Designing a nanobody against a pomegranate phosphotransfer protein

The nanobody covers a mostly helical patch of the histidine-containing phosphotransfer protein from Punica granatum, where greasy and aromatic side chains lie among polar and charged ones. Every structure and effect on binding described here is a computed estimate, and none has been measured.

Target sequence: MKRSSLLQQAAATKQTLFDEGVLDDQFLQLEDIYGDPKSLEELITWSFGESAKNIGTIEQLLERASIDFIEVGKALHKLKGTSASIGAKNVLMKVNEMTEQCKTNTVDGCKASLQGLKNEQNDLKEKLTIYLQMKRQAQPGGAA

Starting nanobody: EVQLVESGGGLVQAGGSLRLSCVASGITSGLDYAAWYRQPPGNERDWVATIMYDSTKYADSVKGRFTVSRDNAKNTLYLQMNSLEPEDTATYYCWDLLQRIWGQGTLVTVSS

The predicted pose of the binder on its target:
């Protein structure tokens, strides 16, 4: 496949991510700052790791007989920062929704919100990984 | 109300140093995700440096001369500027990536 066609496919894929609300304009600033694709991929991989860690922490906390909502809130705040910084719009919306549910100490609401958040995080990871692979393949000398 | 207030700007001779501060008020979580931008007179706002949790990144024009740090207990972001050049003359702005807000800016003037 020619490099110019790969560039067009990557651009179209990115536009779809914006149209679907997966990404917001902060991601464009991130691409400008981390213009080297390796640096961008390292940051995004780091963010996925941090998100997985914080989601896991929330899962463990919500399974306890006595739920420490202060610690849930701390983990949600870290997840909010990670998501906002990479422009993960749909995930950020779910983090904010869950934060509101956890303020009312509604255990069932928090648990239900967590599933929605996990679904959005998985959707982001899948779609953004595909975009980054396309972007890497479109580079001079790039390979899949 | 969430606000960012920059300070530490001023007039300095080329080769000198300044440390800029950005204090966040109304925020309980600190400045884990923040950036410095600058606007030279008559020009657009340019990116200078970003801190994202433990990761920092700098514009090529300031690498090795500028350092970003933070003190989350004080909700303060710092920009240490060394070996200043006349081209560093600008209004420096703090940007909070989480709150999506700018500070008011602090003027740095570097004389020859």
């Amino acid at each position: 496949m020619k490099r110019s066609s790969l560039l067009q496919q990557a651009a179209a894929t990115k536009q779809t991510l914006f149209d679907e609300g997966v990404l917001d304009d902060q991601f464009l600033q991130l691409e400008d700052i981390y213009g080297d694709p390796k640096s961008l991929e390292e940051l995004i991989t780091w963010s996925f790791g941090e998100s997985a860690k914080n989601i896991g922490t929330i899962e463990q906390l919500l399974e306890r007989a006595s739920i420490d909502f202060i610690e849930v809130g701390k983990a949600l705040h870290k997840l909010k920062g990670t998501s906002a910084s990479i422009g993960a719009k749909n995930v950020l919306m779910k983090v904010n929704e869950m934060t509101e549910q956890c303020k009312t100490n509604t255990v069932d609401g928090c648990k239900a919100s967590l599933q929605g958040l996990k679904n959005e995080q998985n959707d982001l990871k899948e779609k953004l990984t595909i975009y980054l692979q396309m972007k890497r393949q479109a580079q001079p000398g790039g390979a899949a | 109300e969430v606000q960012l207030v920059e300070s530490g700007g001023g007039l300095v001779q080329a080769g000198g140093s300044l440390r800029l501060s950005c204090v966040a008020s109304g925020i309980t979580s600190g400045l884990d995700y923040a950036a410095w931008y600058r606007q030279p007179p008559g020009n657009e706002r340019d990116w200078v440096a970003t801190i994202m949790y433990d990761s920092t990144k700098y514009a090529d024009s300031v690498k090795g001369r500028f350092t970003v740090s933070r003190d989350n207990a004080k909700n303060t972001l710092y920009l240490q500027m060394n070996s200043l050049e006349p081209e560093d003359t600008a209004t420096y702005y703090c940007w909070d990536l989480l709150q999506r807000i700018w500070g008011q800016g602090t003027l740095v003037t570097v004389s020859s």

Numbering runs sequentially along each chain and follows no antibody scheme. Mutations are always in the binder, and each trial builds on the reference, the best design so far.

At the start, the binder's Tyr33 in CDR1 rests against target Gly81 and hydrogen-bonds to Thr82, while Met52 in CDR2 meets target Leu43. In CDR3, Leu97 touches target Ser85, and Arg100 forms a salt bridge with target Asp24, leans on Gln26 and hydrogen-bonds to the Ala84 backbone.

Problem 1. Does S29N+Y53L+K57R+L97F favour binding or disfavour it?

Solution. It is predicted to favour it, and this design becomes the reference. In CDR2, Lys57 had no steady partner, but Arg57 lies against target Tyr34. Phe97 keeps leucine's contact with target Ser85 and adds Gln26. Position 29 in CDR1 still only grazes target His77, and position 53 in CDR2 gives up a faint touch on target Trp46. The broad faces of arginine and phenylalanine plausibly cover more surface, though no mutation is tested alone.

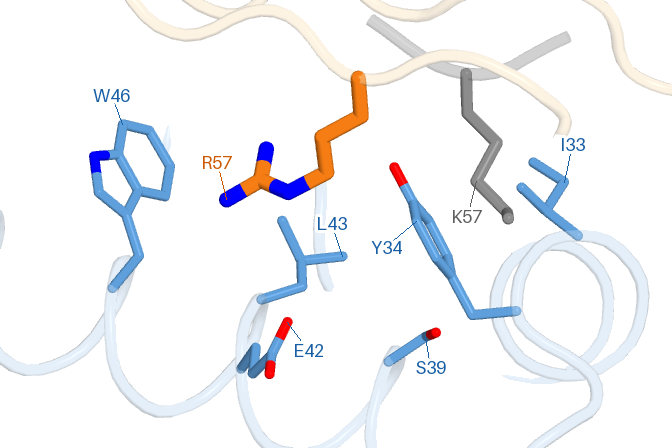
K57R near target Tyr34, Leu43 and Trp46, with the old side chain gray, the new one orange and target residues blue. In every panel, a dashed line is a polar contact in that particular model; the discussion ignores those that don't recur across predictions.

Problem 2. How does M52Y+W95F+L98E alter the interaction with the target?

Solution. The modelled interaction is about the same, so the reference stays. Tyr52 retains methionine's contacts with target Leu43, Trp46 and Ser85, adding a hydrogen bond to the Ser85 backbone. In CDR3, Phe95 settles against target Gln29, which tryptophan only brushed, and Glu98 trades leucine's contact with target Lys80 for Gly81 and Ala84. The binder's Tyr33 also gains a hydrogen bond to target Thr82. These additions bring no evident net benefit.

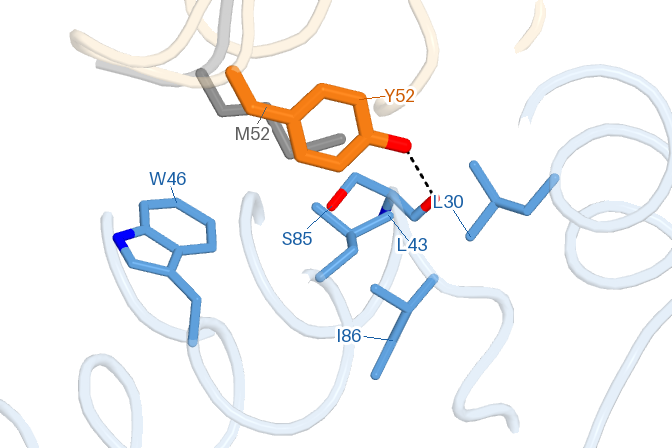
M52Y beside target Leu43, Trp46 and Ser85.

Problem 3. What is the verdict on Y33F+M52L+R57L+R100M?

Solution. Detrimental, by prediction. Met100 only skims target Gln26 and loses arginine's bonds to Asp24 and Ala84. Phe33 lacks the hydroxyl that, in the reference, bonds to the target's Lys78 backbone. Leu52 shifts to target Trp46 and Thr82, and Leu57 leaves target Tyr34 for Leu43 and Trp46. A new salt bridge from binder Asp54 to target Lys78 apparently cannot make up for the lost polar contacts.

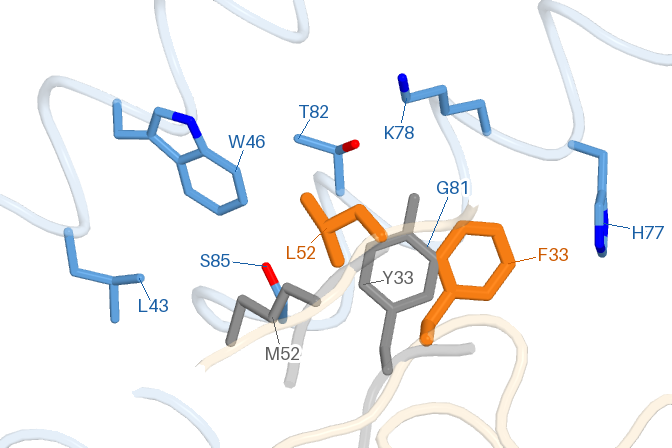
Y33F+M52L among target Trp46, Lys78, Gly81 and Thr82.

Problem 4. Is D32Q+M52S+S55F+F97E worse at binding than the reference?

Solution. Yes, it is predicted to be far worse, with no reliable placement on the target. In the reference, Asp32 in CDR1 grazes target His77, and Met52 and Ser55 both touch target Trp46. Serine at 52 removes greasy surface, phenylalanine at 55 may crowd the tryptophan, and glutamate puts a charge where Phe97 covered target Gln26 and Ser85. Any of these could contribute.

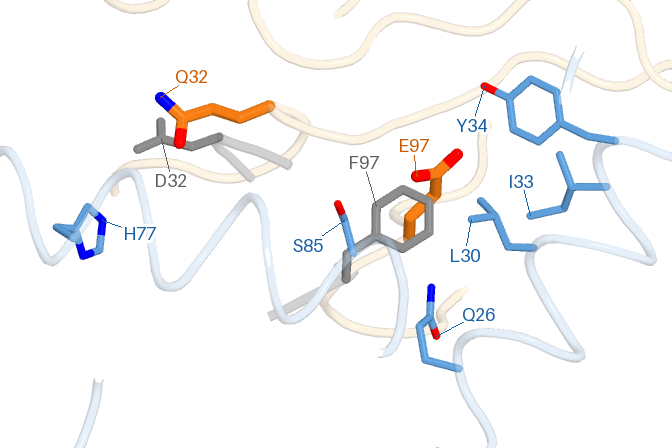
F97E+D32Q with target Gln26, His77 and Ser85.

Problem 5. Does Y33L+S55H+F97M+R100Y help binding or hinder it?

Solution. It is expected to hinder it greatly, and the binding arrangement becomes uncertain. Positions 33 and 97 lose the rings that lay on target Gly81 and Ser85, and His55 adds bulk beside target Trp46. Uncharged Tyr100 cannot form a salt bridge with target Asp24. Several supports probably weaken together.

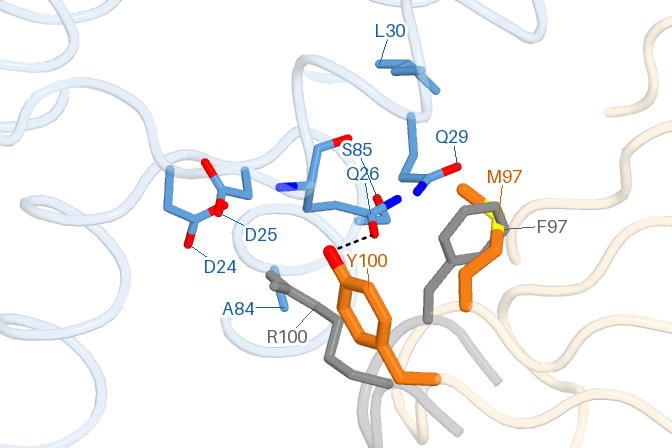
R100Y+F97M near target Asp24, Gln26 and Ser85.

Problem 6. State how N29D+M52L+R57P alters the interaction.

Solution. The predicted interaction is diminished. Asp29 hydrogen-bonds to target His77, which asparagine hardly reached, and Pro57 still touches target Tyr34. However, the binder shifts, Leu52 lacks methionine's contact with target Ser85, and Leu98 slips off target Lys80. Proline's constrained backbone may reshape CDR2, outweighing the new bond.

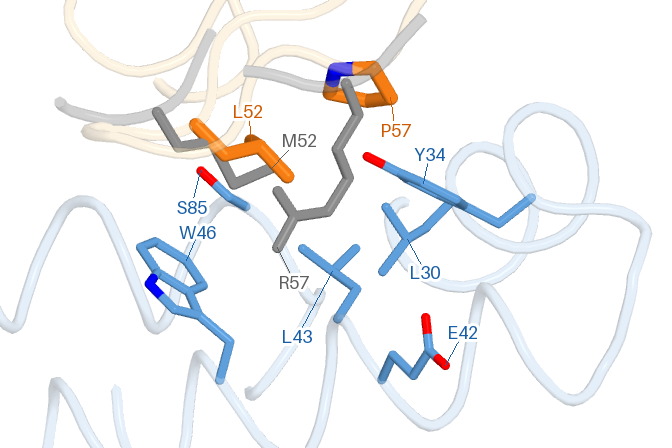
M52L+R57P beside target Tyr34, Leu43 and Trp46.

Problem 7. Verdict on T28D+M52L+Q99N?

Solution. Roughly neutral in the prediction, leaving the reference unchanged. Leu52 keeps target Trp46 but lets go of Leu43 and Ser85. In CDR1, previously unengaged position 28 now brushes target His77, and neighbouring Asn29 moves against it. Position 99 in CDR3 has no steady partner before or after. Methionine's wider reach appears dispensable here.

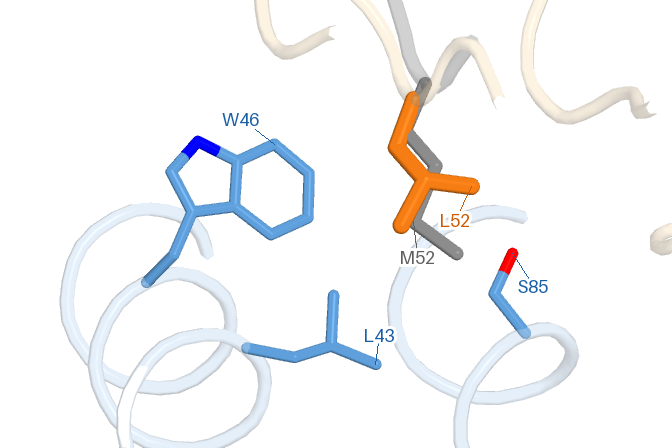
M52L with target Leu43, Trp46 and Ser85.

Problem 8. Does R57M+F97N+L98E+R100Y bind less well than the reference?

Solution. Yes, far less well by prediction, and no dependable complex emerges. The mutations replace the binder's partners for target Tyr34, Ser85, Lys80 and Asp24, respectively. Glu98 was tolerated in trial 2, so suspicion falls more on the loss of the phenylalanine ring and both arginines.

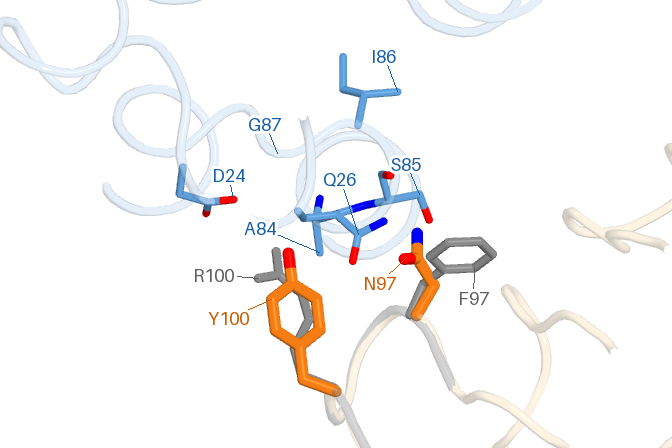
R100Y+F97N laid onto the earlier design's pose, near target Asp24, Gln26 and Ser85.

Problem 9. Does D32V+Y33T+R57G+L98F favour binding or disfavour it?

Solution. The prediction strongly disfavours it, leaving the binder's position unresolved. Val32 removes a charge near target His77, and Gly57 has no side chain to offer target Tyr34. Threonine is probably too short to replace Tyr33 across target Gly81, whose lack of a side chain leaves room for a ring. Phe98 may also fit target Lys80 less well than leucine.

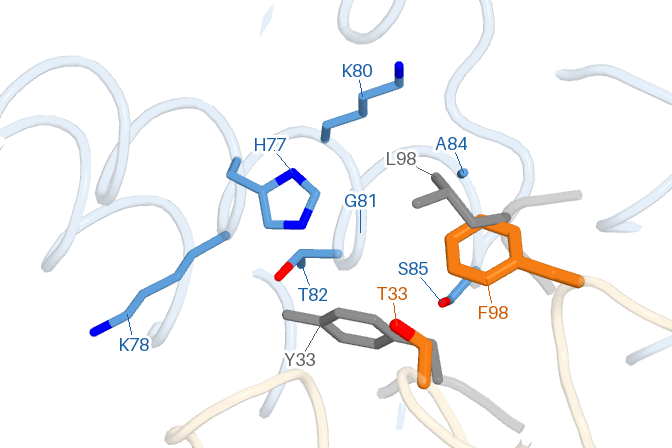
Y33T+L98F near target Lys78, Lys80 and Gly81.

Problem 10. What does W95Q+F97P+L98W do to the interaction?

Solution. The modelled interaction is greatly diminished, with no trustworthy docking. Trp95 only skirted target Gln26 and Gln29, but it may support CDR3. Pro97 removes the ring covering target Gln26 and Ser85 and restricts the backbone, while Trp98 adds bulk at target Lys80. A distorted loop is one possible explanation.

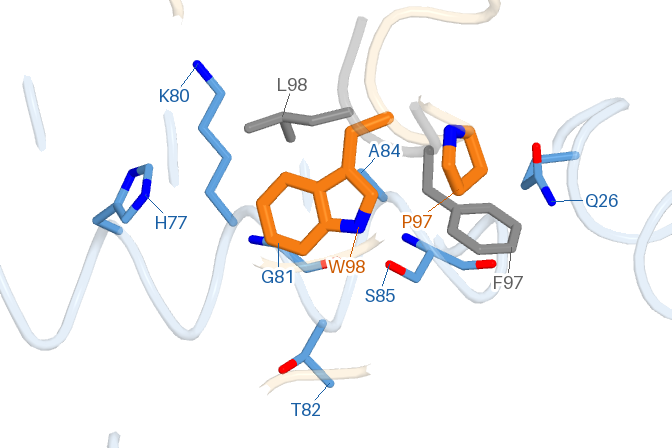
L98W+F97P laid onto the earlier design's pose, beside target Gln26, Lys80 and Ser85.

Problem 11. What is the verdict on R57M+W95Q+R100V?

Solution. Highly detrimental, as computed, and the binder finds no convincing site. Short, nonpolar Val100 can reproduce neither of arginine's bonds to target Asp24 and Ala84. Met57 drops the flat, charged group near target Tyr34, and Gln95 again removes a ring from CDR3. Their separate effects are unknown.

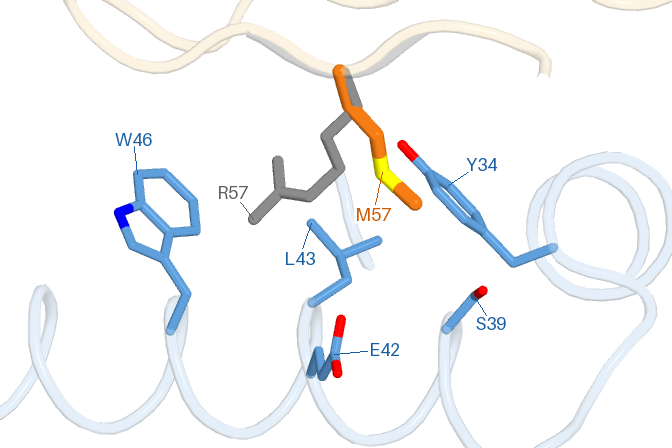
R57M laid onto the earlier design's pose, near target Tyr34, Leu43 and Trp46.

Problem 12. Is M52L+L53G+Q99N worse at binding than the reference?

Solution. No, it is predicted to be far better, and it becomes the reference. Leu52 keeps only target Trp46 from methionine's partners, and neither 53 nor 99 has a steady contact before or after. Binder Asp32 closes on target His77, while Tyr33 loses its bond to the target's Lys78 backbone. These contacts do not explain so large a gain.

Trial 7 also carried M52L+Q99N, with T28D in place of L53G, and was neutral. That points to Gly53, which may let CDR2 adopt a more comfortable turn, although Asp28 could have masked a benefit earlier.

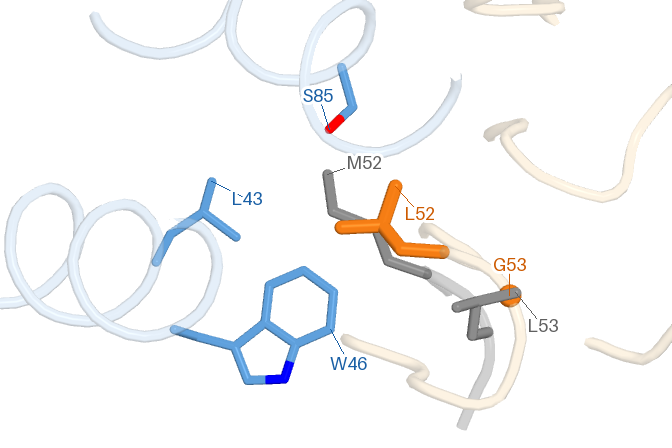
M52L+L53G with target Leu43, Trp46 and Ser85.

Problem 13. Does Y33L+R57L+L98I+R100Y help binding or hinder it?

Solution. It is predicted to hinder it severely. The binder lands elsewhere: position 33 moves from target Gly81 to Glu126 and Ile130, and 57 from target Leu43, its partner in the current reference, to Thr16. Ile98 loses target Lys80, and Tyr100 abandons target Asp24 to hydrogen-bond with Gln133. The new contacts more likely reflect a lost hold on the original site than a useful alternative.

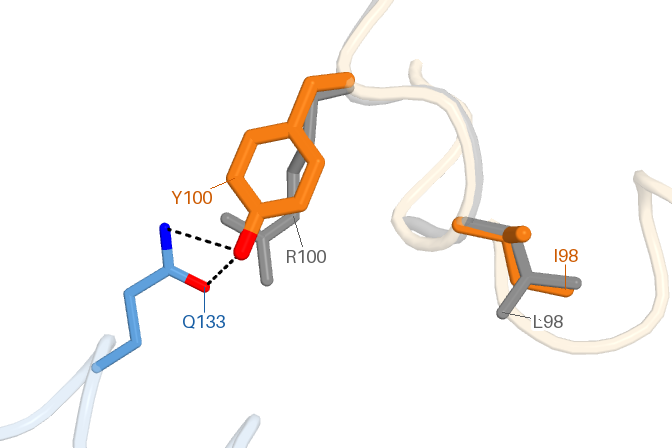
R100Y+L98I with target Gln133, the old binder laid onto the new pose.

Problem 14. State how Y33F+L52V+L98I+R100N alters the interaction.

Solution. It is greatly diminished in the prediction, which cannot place the binder with confidence. Phe33 preserves the ring that covered target Gly81, but valine shortens the reach toward target Trp46, and isoleucine changes the shape offered to target Lys80. Asn100 is polar yet lacks the length and charge to pair with target Asp24, perhaps the most serious loss.

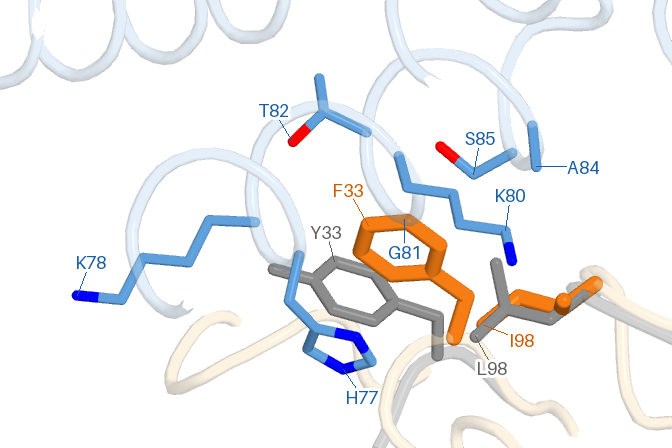
Y33F+L98I laid onto the earlier design's pose, near target Lys80 and Gly81.

Problem 15. Verdict on Y33D+L52F+R100T?

Solution. Strongly detrimental by prediction, again without a credible complex. Asp33 puts a charge where a ring covered target Gly81, and Thr100 gives up the salt bridge to target Asp24. Phe52 enlarges the side chain facing target Trp46, but tyrosine was tolerated there in trial 2, making the other mutations likelier causes.

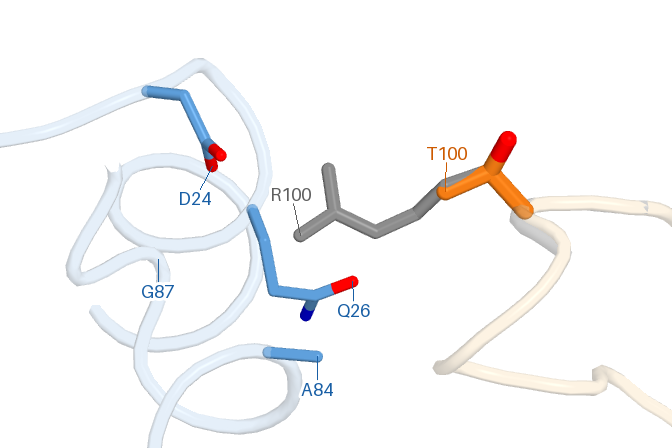
R100T laid onto the earlier design's pose, beside target Asp24, Gln26 and Ala84.

The best design comes from trial 12 and carries S29N+M52L+Y53G+K57R+L97F+Q99N relative to the start. Its predicted binding is far better, and its interface is modelled with confidence.

Final nanobody: EVQLVESGGGLVQAGGSLRLSCVASGITNGLDYAAWYRQPPGNERDWVATILGDSTRYADSVKGRFTVSRDNAKNTLYLQMNSLEPEDTATYYCWDFLNRIWGQGTLVTVSS

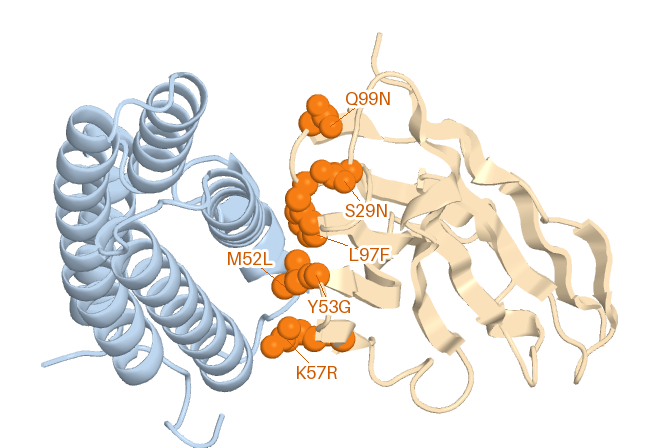
The final complex, with the target pale blue, the binder pale orange and side chains that differ from the start as orange spheres.

For this target, the predictions favour a long, positive side chain at binder position 100, bridging target Asp24 and reaching the Ala84 backbone. They favour aromatic rings at 33, over target Gly81, and at 97, over target Gln26 and Ser85. Every variant replacing Arg100, Tyr33 or Phe97 fares worse, though always alongside other mutations.

Around target Trp46 and Leu43, the favoured CDR2 offers leucine at 52, a small serine at 55 and arginine at 57, with glycine at 53 probably helping indirectly. Binder Asp32 and Trp95 hydrogen-bond to target His77 and Gln26, respectively, while Leu98 rests on target Lys80 and framework Trp47 on target Ile33. The predictions argue against neutralising position 100, shrinking or charging the rings at 33 and 97, and placing proline at 57 or 97. An added hydrogen bond is no guarantee of better predicted binding.